The binder covers a patch of the universal stress protein UspA from Eggerthellaceae where a helix lies beside an exposed strand. The patch mixes leucines with acidic and basic side chains. The binder is a nanobody, numbered sequentially along its chain rather than by an antibody scheme. Every structure and binding outcome here is computed, not measured.

Target: MAVNTMLVAYDESEGAARALDMAASLAETNPQAHIDIVYVVPIPMLDEQQMVNFREILDMMLSDGEELLAEAGQRMGEDVAARTDSLLLTGTSPATEILKLIDQRDYDLVIVGNRGLSGLKEYMGSVSHKVLHGSSVPVLIAK

Starting binder: DVQLQASGGGSVQAGGSLRLSCVASQNIDEFQQMGWYRQVPGSQRERVALILGDVSIAAGSVEGRFTISRDNAKNSIYLQMNNLKPEDSAVYYCRAIEHPIYWGQGTQVTVSS

Co-folded model of the target and the binder:
């Protein structure tokens, strides 16, 4: 069974870069392959007044996310880049937003990075861990 | 798939106003994150304004001048553009941010000095 539609859960980590590289390698050997790269800007749960105070920060975080995704696209060869889309989402729970996207789309494979153990090794809130546990489609962890 | 079609563009003089409309092919009640983007030929599309549920956020370059709104009964979102400047000239697009993007044709806004 061919892997034709891939989702890469991306962030600033080295694991996410490896996940993207793995997806690109798979797409180079399958001309039918398409990649969605998703980054979720984490936002706090805020009421309307708090959100007014947060607007400039959120605008900056969105701009940073857009730059991050542009850099991800630049890592690819021209052919793979032409078959790649970038998705910038927001949410209080990045894993929840990624899992919603998996349920809304017909992906063959989801690729996530493995977070480093430094400083966070016992923390159960890892986005990769939650996606692995909750995904309805195969998940590949890029170590 | 959801299709969102932008309209309402046109030519205005600097300082003028326009209201852009975006009509969805499906009920937009389910979409929590919607937005307006613009593009000048040869440049990347840039974010102009977002609506996140009931909260709206305009990009700094248009803050205080542009307002995004939604009307679920009309299956639409809007961009009210006031005090337009020549640098606002672009093709304007709308999208539901949660979905992979069909950018459509957009609607041209041209602001003359």
């Amino acid at each position: 069974m061919a892997v034709n539609t891939m989702l890469v859960a991306y962030d600033e980590s080295e694991g996410a870069a490896r996940a993207l590289d793995m997806a690109a390698s798979l797409a180079e050997t399958n001309p039918q392959a398409h990649i969605d790269i998703v980054y979720v800007v984490p936002i706090p749960m805020l009421d309307e007044q708090q959100m007014v105070n947060f607007r400039e920060i959120l605008d900056m975080m969105l701009s940073d996310g857009e730059e991050l995704l542009a850099e991800a696209g630049q890592r690819m060869g021209e052919d793979v880049a032409a078959r790649t889309d970038s998705l910038l989402l927001t949410g209080t729970s990045p894993a929840t937003e990624i899992l919603k996207l998996i349920d809304q789309r017909d992906y063959d494979l989801v690729i996530v990075g493995n977070r480093g153990l430094s400083g966070l090794k016992e923390y159960m809130g890892s986005v990769s861990h939650k996606v692995l546990h909750g995904s309805s489609v195969p998940v590949l962890i890029a170590k | 798939d959801v299709q969102l079609q932008a309209s309402g563009g046109g030519s205005v003089q600097a300082g003028g106003s326009l209201r852009l409309s975006c009509v969805a092919s499906q009920n937009i009640d389910e979409f929590q994150q919607m937005g307006w983007y613009r593009q000048v030929p040869g440049s990347q599309r840039e974010r102009v304004a977002l609506i996140l549920g009931d909260v709206s956020i305009a990009a700094g370059s248009v803050e205080g001048r542009f307002t995004i709104s939604r009307d679920n009964a009309k299956n639409s979102i809007y961009l009210q553009m006031n005090n337009l400047k020549p640098e606002d000239s672009a093709v304007y697009y709308c999208r539901a941010i949660e979905h992979p993007i069909y950018w459509g044709q957009g609607t041209q806004v041209t602001v003359s000095s």

At the start, the binder's framework Arg47 forms salt bridges with Asp59 and Glu66 on the target helix. In CDR2, Leu50, Val55 and Ile57 rest against the target's Leu62, Met51 and Leu58, respectively. Along the strand, Gln33 of CDR1 hydrogen-bonds to the target's Thr90, and Pro100 of CDR3 lies against the target's Leu87. Each trial swaps binder residues in the running best, which is initially this design.

## Trial 1: A59E

If the binder takes on A59E, its engagement with the target is predicted to be impaired. Ala59 of CDR2 only grazes the target's Asp59, and with glutamate there the model cannot place the binder reliably. A second negative charge beside that aspartate is a plausible cause.

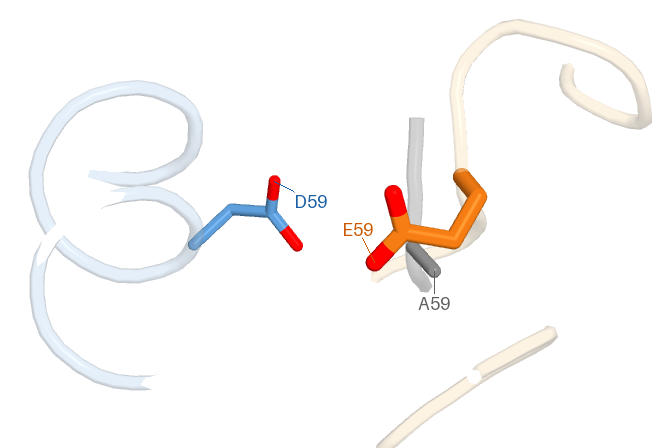
A59E near the target's Asp59, with the old side chain gray, the new one orange and target residues blue. The close-ups each come from a single predicted structure, whose polar contacts are dashed; only those that persist from model to model count as bonds in the text.

## Trial 2: A59N/P100Y

Carrying A59N/P100Y, the modelled complex appears less stable than the running best. Both swaps add bulk, one beside the target's Asp59 and the other where proline meets the target's Leu87. No dependable arrangement emerges, so neither can be singled out.

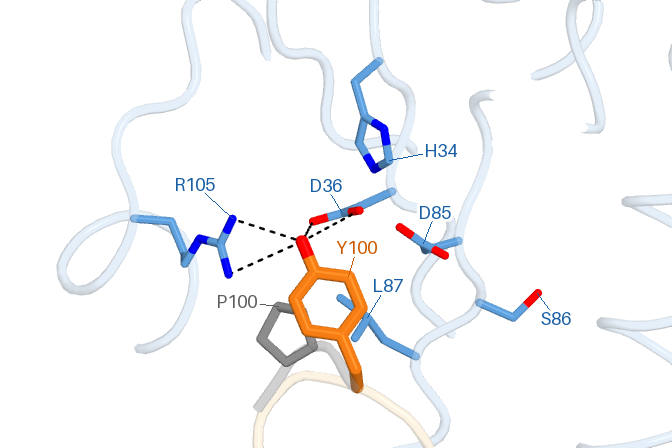
P100Y with nearby target residues, including Asp85, Leu87 and Arg105.

## Trial 3: L50G/I97P

In the L50G/I97P variant, the predicted bond with the target is weaker than in the running best. Glycine removes the side chain that covers the target's Leu62. Proline constrains the CDR3 backbone where Ile97 brushes the target's Leu88 and Leu89. Either could explain why the binder's placement becomes uncertain.

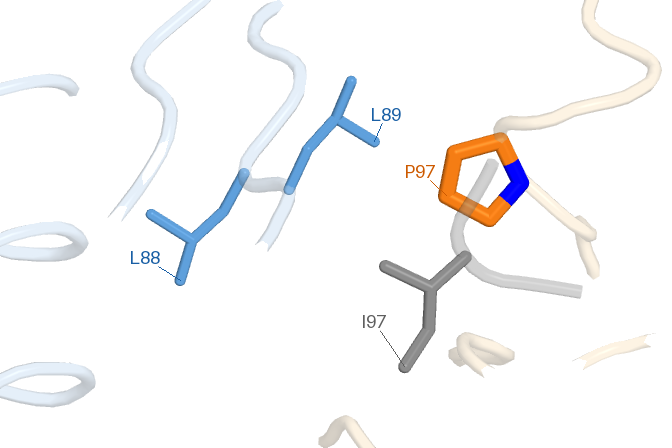
I97P beside the target's Leu88 and Leu89.

## Trial 4: P100W

Per the model, binding after P100W moves downward relative to the running best. The compact proline against the target's Leu87 becomes the largest aromatic side chain, and no clear binding mode remains. The loop, as it sits in this design, may lack room for it.

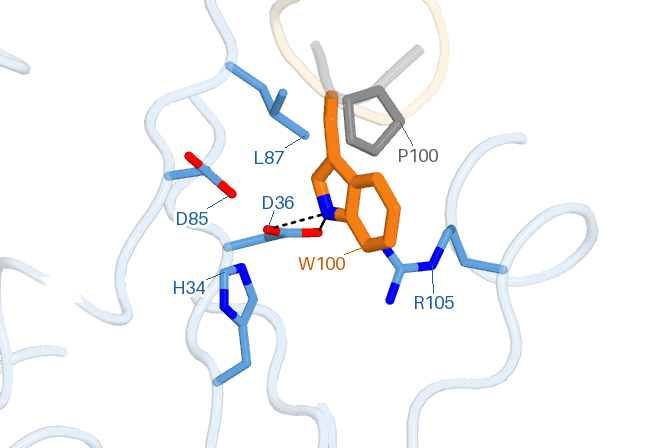
P100W among the target's His34, Asp36, Asp85, Leu87 and Arg105.

## Trial 5: E30D/L52I

Against the running best, E30D/L52I comes out better in the prediction. In CDR2, Leu52 only skims the target's Leu58 and Thr90, whereas Ile52 settles against Thr90, perhaps because it branches closer to the backbone. The binder's Arg95 also gains a hydrogen bond to the backbone of the target's Ser86. Position 30 in CDR1 has no lasting target contact before or after. The contacts point toward Ile52, but the swaps are not tested apart, and both are carried forward.

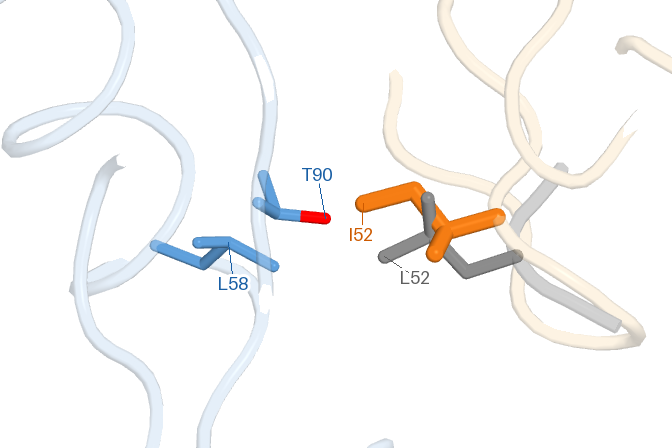
L52I beside the target's Leu58 and Thr90.

## Trial 6: P100Y

If the binder takes on P100Y alone, its engagement with the target is expected to be greatly impaired. Proline still rests on the target's Leu87 in the running best, and with tyrosine the model finds no convincing fit. The added bulk or the loss of proline's rigidity may unsettle CDR3 in this sequence.

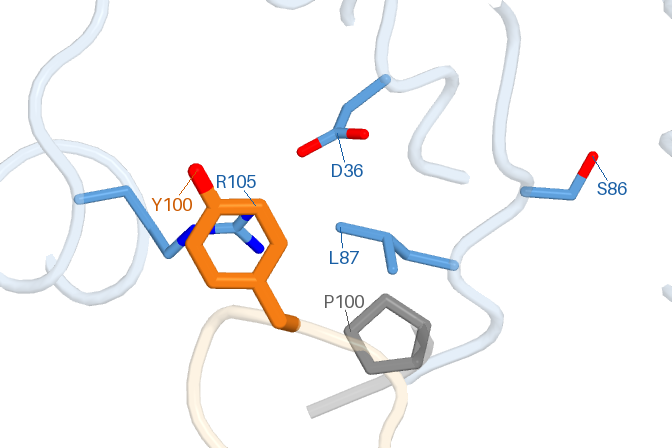
P100Y laid onto the earlier design's pose, near the target's Asp36, Ser86, Leu87 and Arg105.

## Trial 7: L50F/A58K

Carrying L50F/A58K, the predicted complex appears less stable than the running best. Phenylalanine replaces the leucine against the target's Leu62, while lysine replaces an alanine at the fringe of the target's Asp59. An aromatic contact and a salt bridge look reasonable on paper, but the variant has no trustworthy docking position, and the cause stays unresolved.

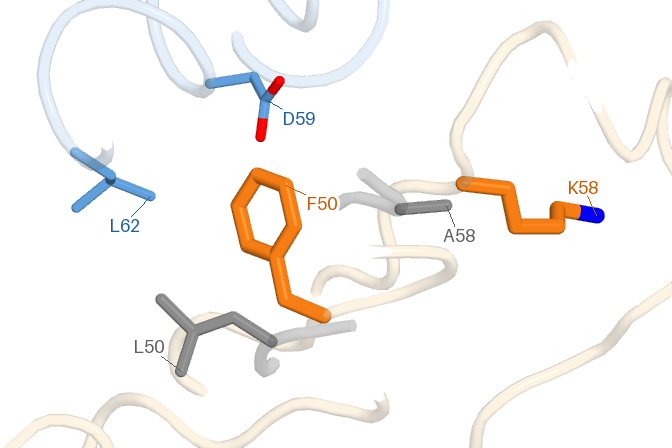
L50F/A58K facing the target's Asp59 and Leu62.

## Trial 8: S56E/I57Q

In the S56E/I57Q variant, the computed bond with the target is far weaker than in the running best. The backbone of the binder's Ser56 hydrogen-bonds to the target's Arg55, and Ile57 nestles against the target's Arg55, Leu58 and Asp59. After the swaps, the binder's position is unclear. Glutamine may be a poor cover for Leu58, and the new acid may be repelled by the helix's own acids.

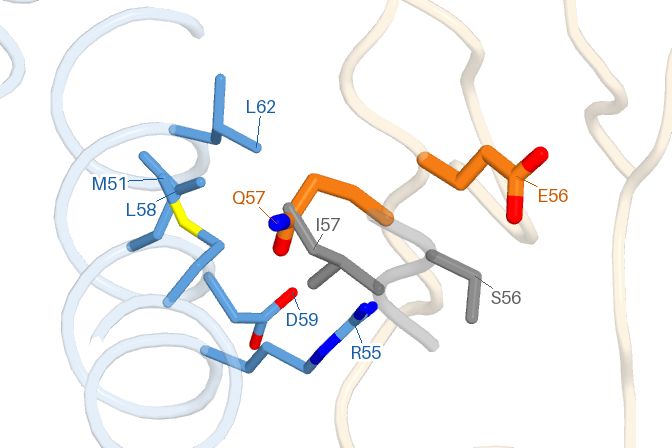
S56E/I57Q along the target's Met51, Arg55, Leu58, Asp59 and Leu62.

## Trial 9: I101L

Per the model, binding after I101L moves neither up nor down to any clear degree. Ile101 of CDR3 just reaches the target's Asp85 and Arg105, while leucine lies more fully against Arg105. Elsewhere, the binder's Arg47 and Arg95 lose their hydrogen bonds to the target backbone, and Ile57 loses touch with the target's Arg55. Gain and losses may cancel, and Ile101 stays.

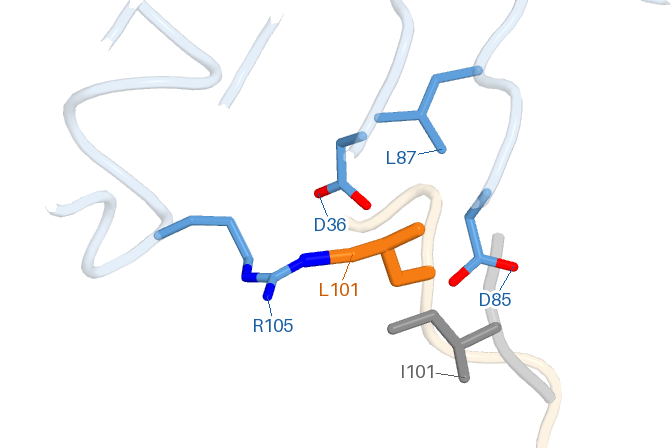
I101L near the target's Asp36, Asp85, Leu87 and Arg105.

## Trial 10: V55I/I97L

Against the running best, V55I/I97L is predicted to bind better. Val55 contacts the target's Met51 and Arg55; the longer isoleucine keeps Met51 and trades Arg55 for Glu48. Leu97 remains a light contact but now brushes the target's Leu87 as well as Leu88 and Leu89. The binder's Arg95 loses its hydrogen bond to the target's Ser86. A better nonpolar fit is a plausible reason for the gain, though neither swap is isolated. Both are carried forward.

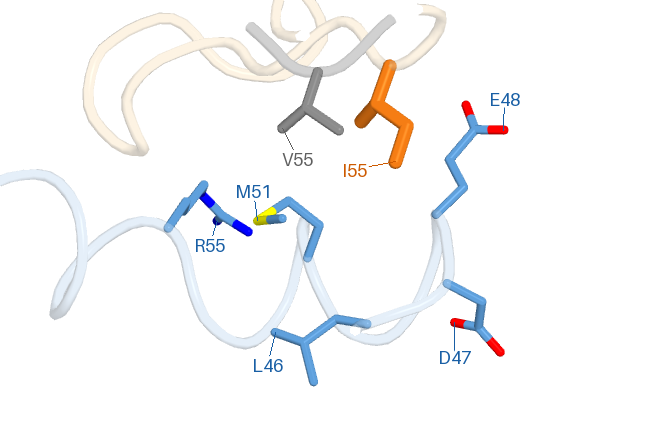
V55I near the target's Glu48, Met51 and Arg55.

## Trial 11: E98R/P100Y

If the binder takes on E98R/P100Y, its engagement with the target is predicted to suffer severely. In the running best, Glu98 leans on the target's Leu89 and Pro100 on the target's Asp85 and Leu87. The variant reverses a charge and adds a ring within one short loop, and the model settles on no credible complex. Repulsion between the new arginine and the target's Arg105 is one possibility.

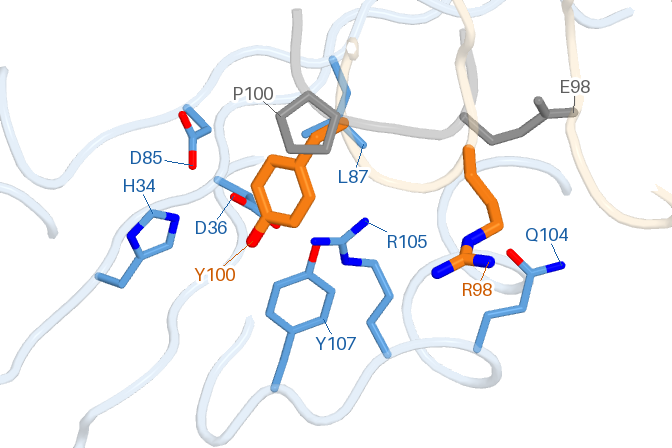
E98R/P100Y laid onto the earlier design's pose, near target residues including Asp85, Leu87, Gln104 and Arg105.

## Trial 12: I101Y

Carrying I101Y, the modelled complex appears about as stable as the running best. Ile101 now lies against the target's Ser86 and shares a backbone hydrogen bond with it. Tyrosine instead hydrogen-bonds to the target's Asp36 and contacts Asp36, Asp85 and Arg105. The binder's Ser56 also regains its backbone bond to the target's Arg55. The new contacts bring no clear advantage, so Ile101 stays.

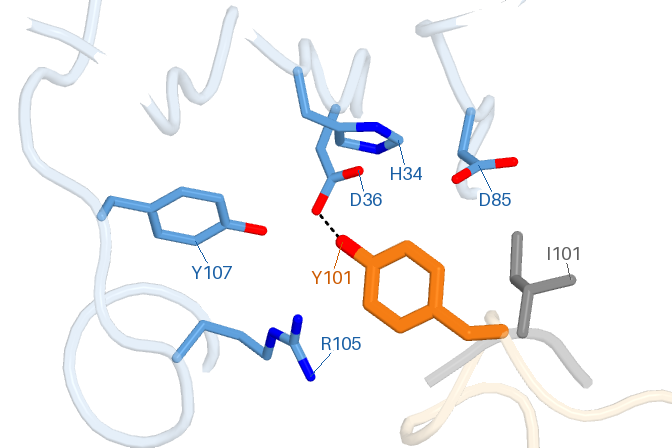
I101Y near the target's Asp36, Asp85 and Arg105, with the old binder laid onto the new pose.

## Trial 13: P100Y

In the P100Y variant, the predicted bond with the target is far stronger than in the running best. The binder shifts, and position 100 leaves the target's Asp85 and Leu87 to lie against Arg105, where an aromatic ring can suit the flat, positive side chain. In CDR1, Gln32 takes over the hydrogen bonds to the target's Thr90 from Gln33 and also contacts Leu89. The swap is carried forward.

The same swap is strongly disfavored in trial 6, and the only sequence difference since then is V55I/I97L. That pair seems to make the shifted arrangement accessible, although the contacts do not show how. Trial 11 differs from this variant only by E98R, which implicates the arginine in that loss.

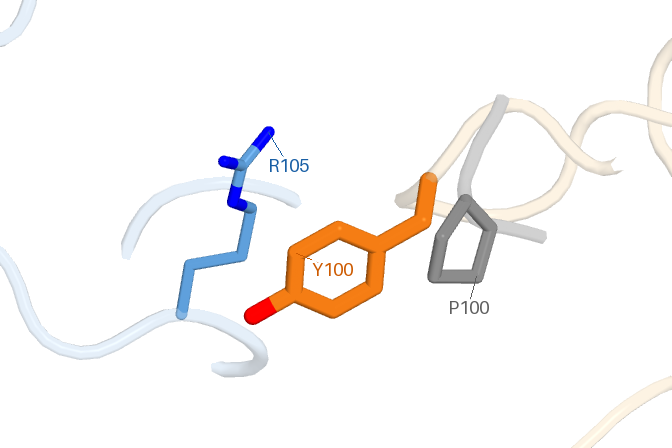
P100Y beside the target's Arg105, with the old binder laid onto the new pose.

## Trial 14: I55Y

Per the model, binding after I55Y moves downward. In the shifted complex, Ile55 sits against the target's Met51 and Leu58. Tyrosine keeps Met51, reaches the target's Ile43 and hydrogen-bonds to the backbone of Pro44, but gives up Leu58. Contacts with that loop apparently do not make up for the lost fit against the helix.

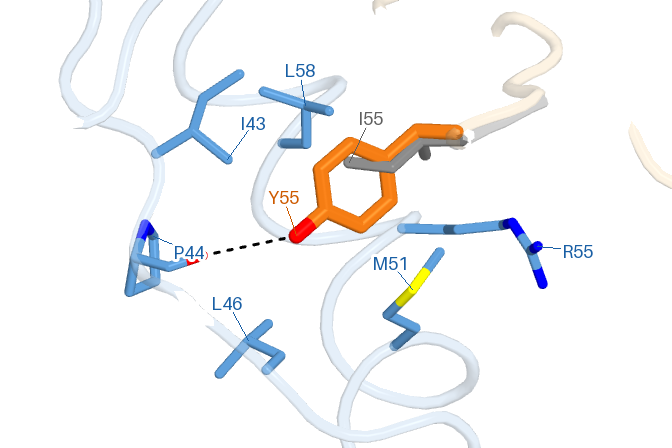
I55Y among target residues including Ile43, Pro44, Met51 and Leu58.

## Trial 15: I55L/I101Q

Against the running best, I55L/I101Q is predicted to bind worse. Leu55 keeps the target's Met51 but exchanges Leu58 for Arg55. Gln101 retains the contact that isoleucine now makes with the target's Leu87 and adds a hydrogen bond to the Ser86 backbone. The binder's Gln32 loses its bond to the side chain of the target's Thr90. The loss of Leu58 echoes trial 14, but either swap could be responsible.

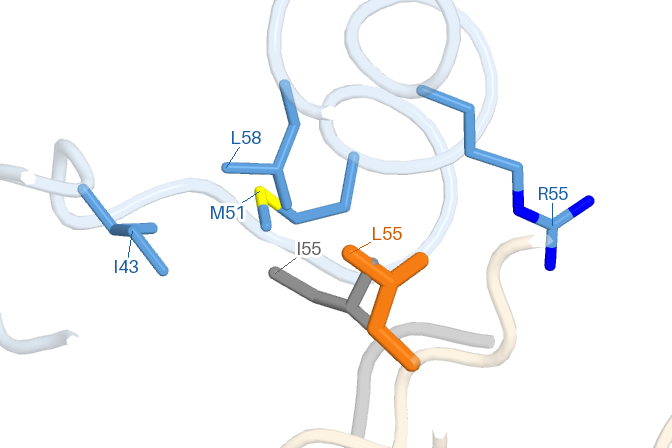
I55L near the target's Ile43, Met51, Arg55 and Leu58.

## What the target wants

The best design overall comes from trial 13 and carries E30D/L52I/V55I/I97L/P100Y. It is predicted to bind far better than the start, with a confidently modelled interface.

Final binder: DVQLQASGGGSVQAGGSLRLSCVASQNIDDFQQMGWYRQVPGSQRERVALIIGDISIAAGSVEGRFTISRDNAKNSIYLQMNNLKPEDSAVYYCRALEHYIYWGQGTQVTVSS

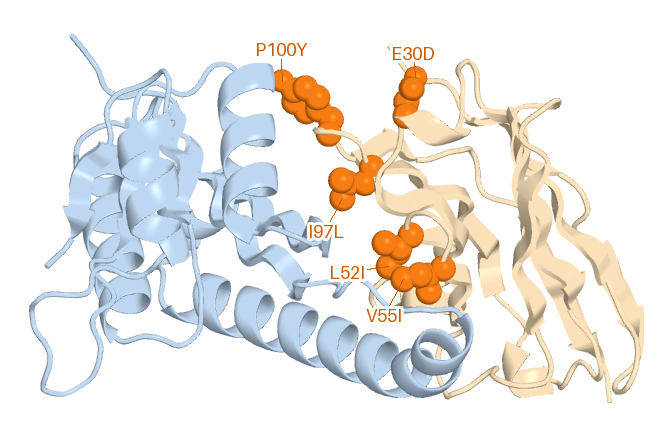
The final complex, with the target pale blue, the binder pale orange and side chains that differ from the start as orange spheres.

On the helix, the predictions favor branched nonpolar side chains: the binder's Ile55 and Ile57 cover the target's Leu58, and Ile55 also covers Met51. The binder's Arg47, never varied, supplies a positive charge for the target's Asp59 and Glu66.

On the strand, the favored design sets Ile52, Leu97 and Ile101 against the target's Thr90, Leu89 and Leu87, respectively. Its Gln32 hydrogen-bonds to the target's Thr90 and Glu97, and Gln33 to the Leu88 backbone. Nearby, the binder's His99 and Tyr100 engage the target's Arg105, but tyrosine is favored only with V55I/I97L in place.

The predictions argue against glutamate at binder position 59, arginine at 98, tyrosine at 55 and, in the starting design, tryptophan at 100. Changing Leu50 or making Ile57 polar also fares poorly, though only paired swaps test this. Extra hydrogen bonds at 55 or 101 bring no predicted gain in these variants, so keeping the nonpolar fit is the better-supported choice.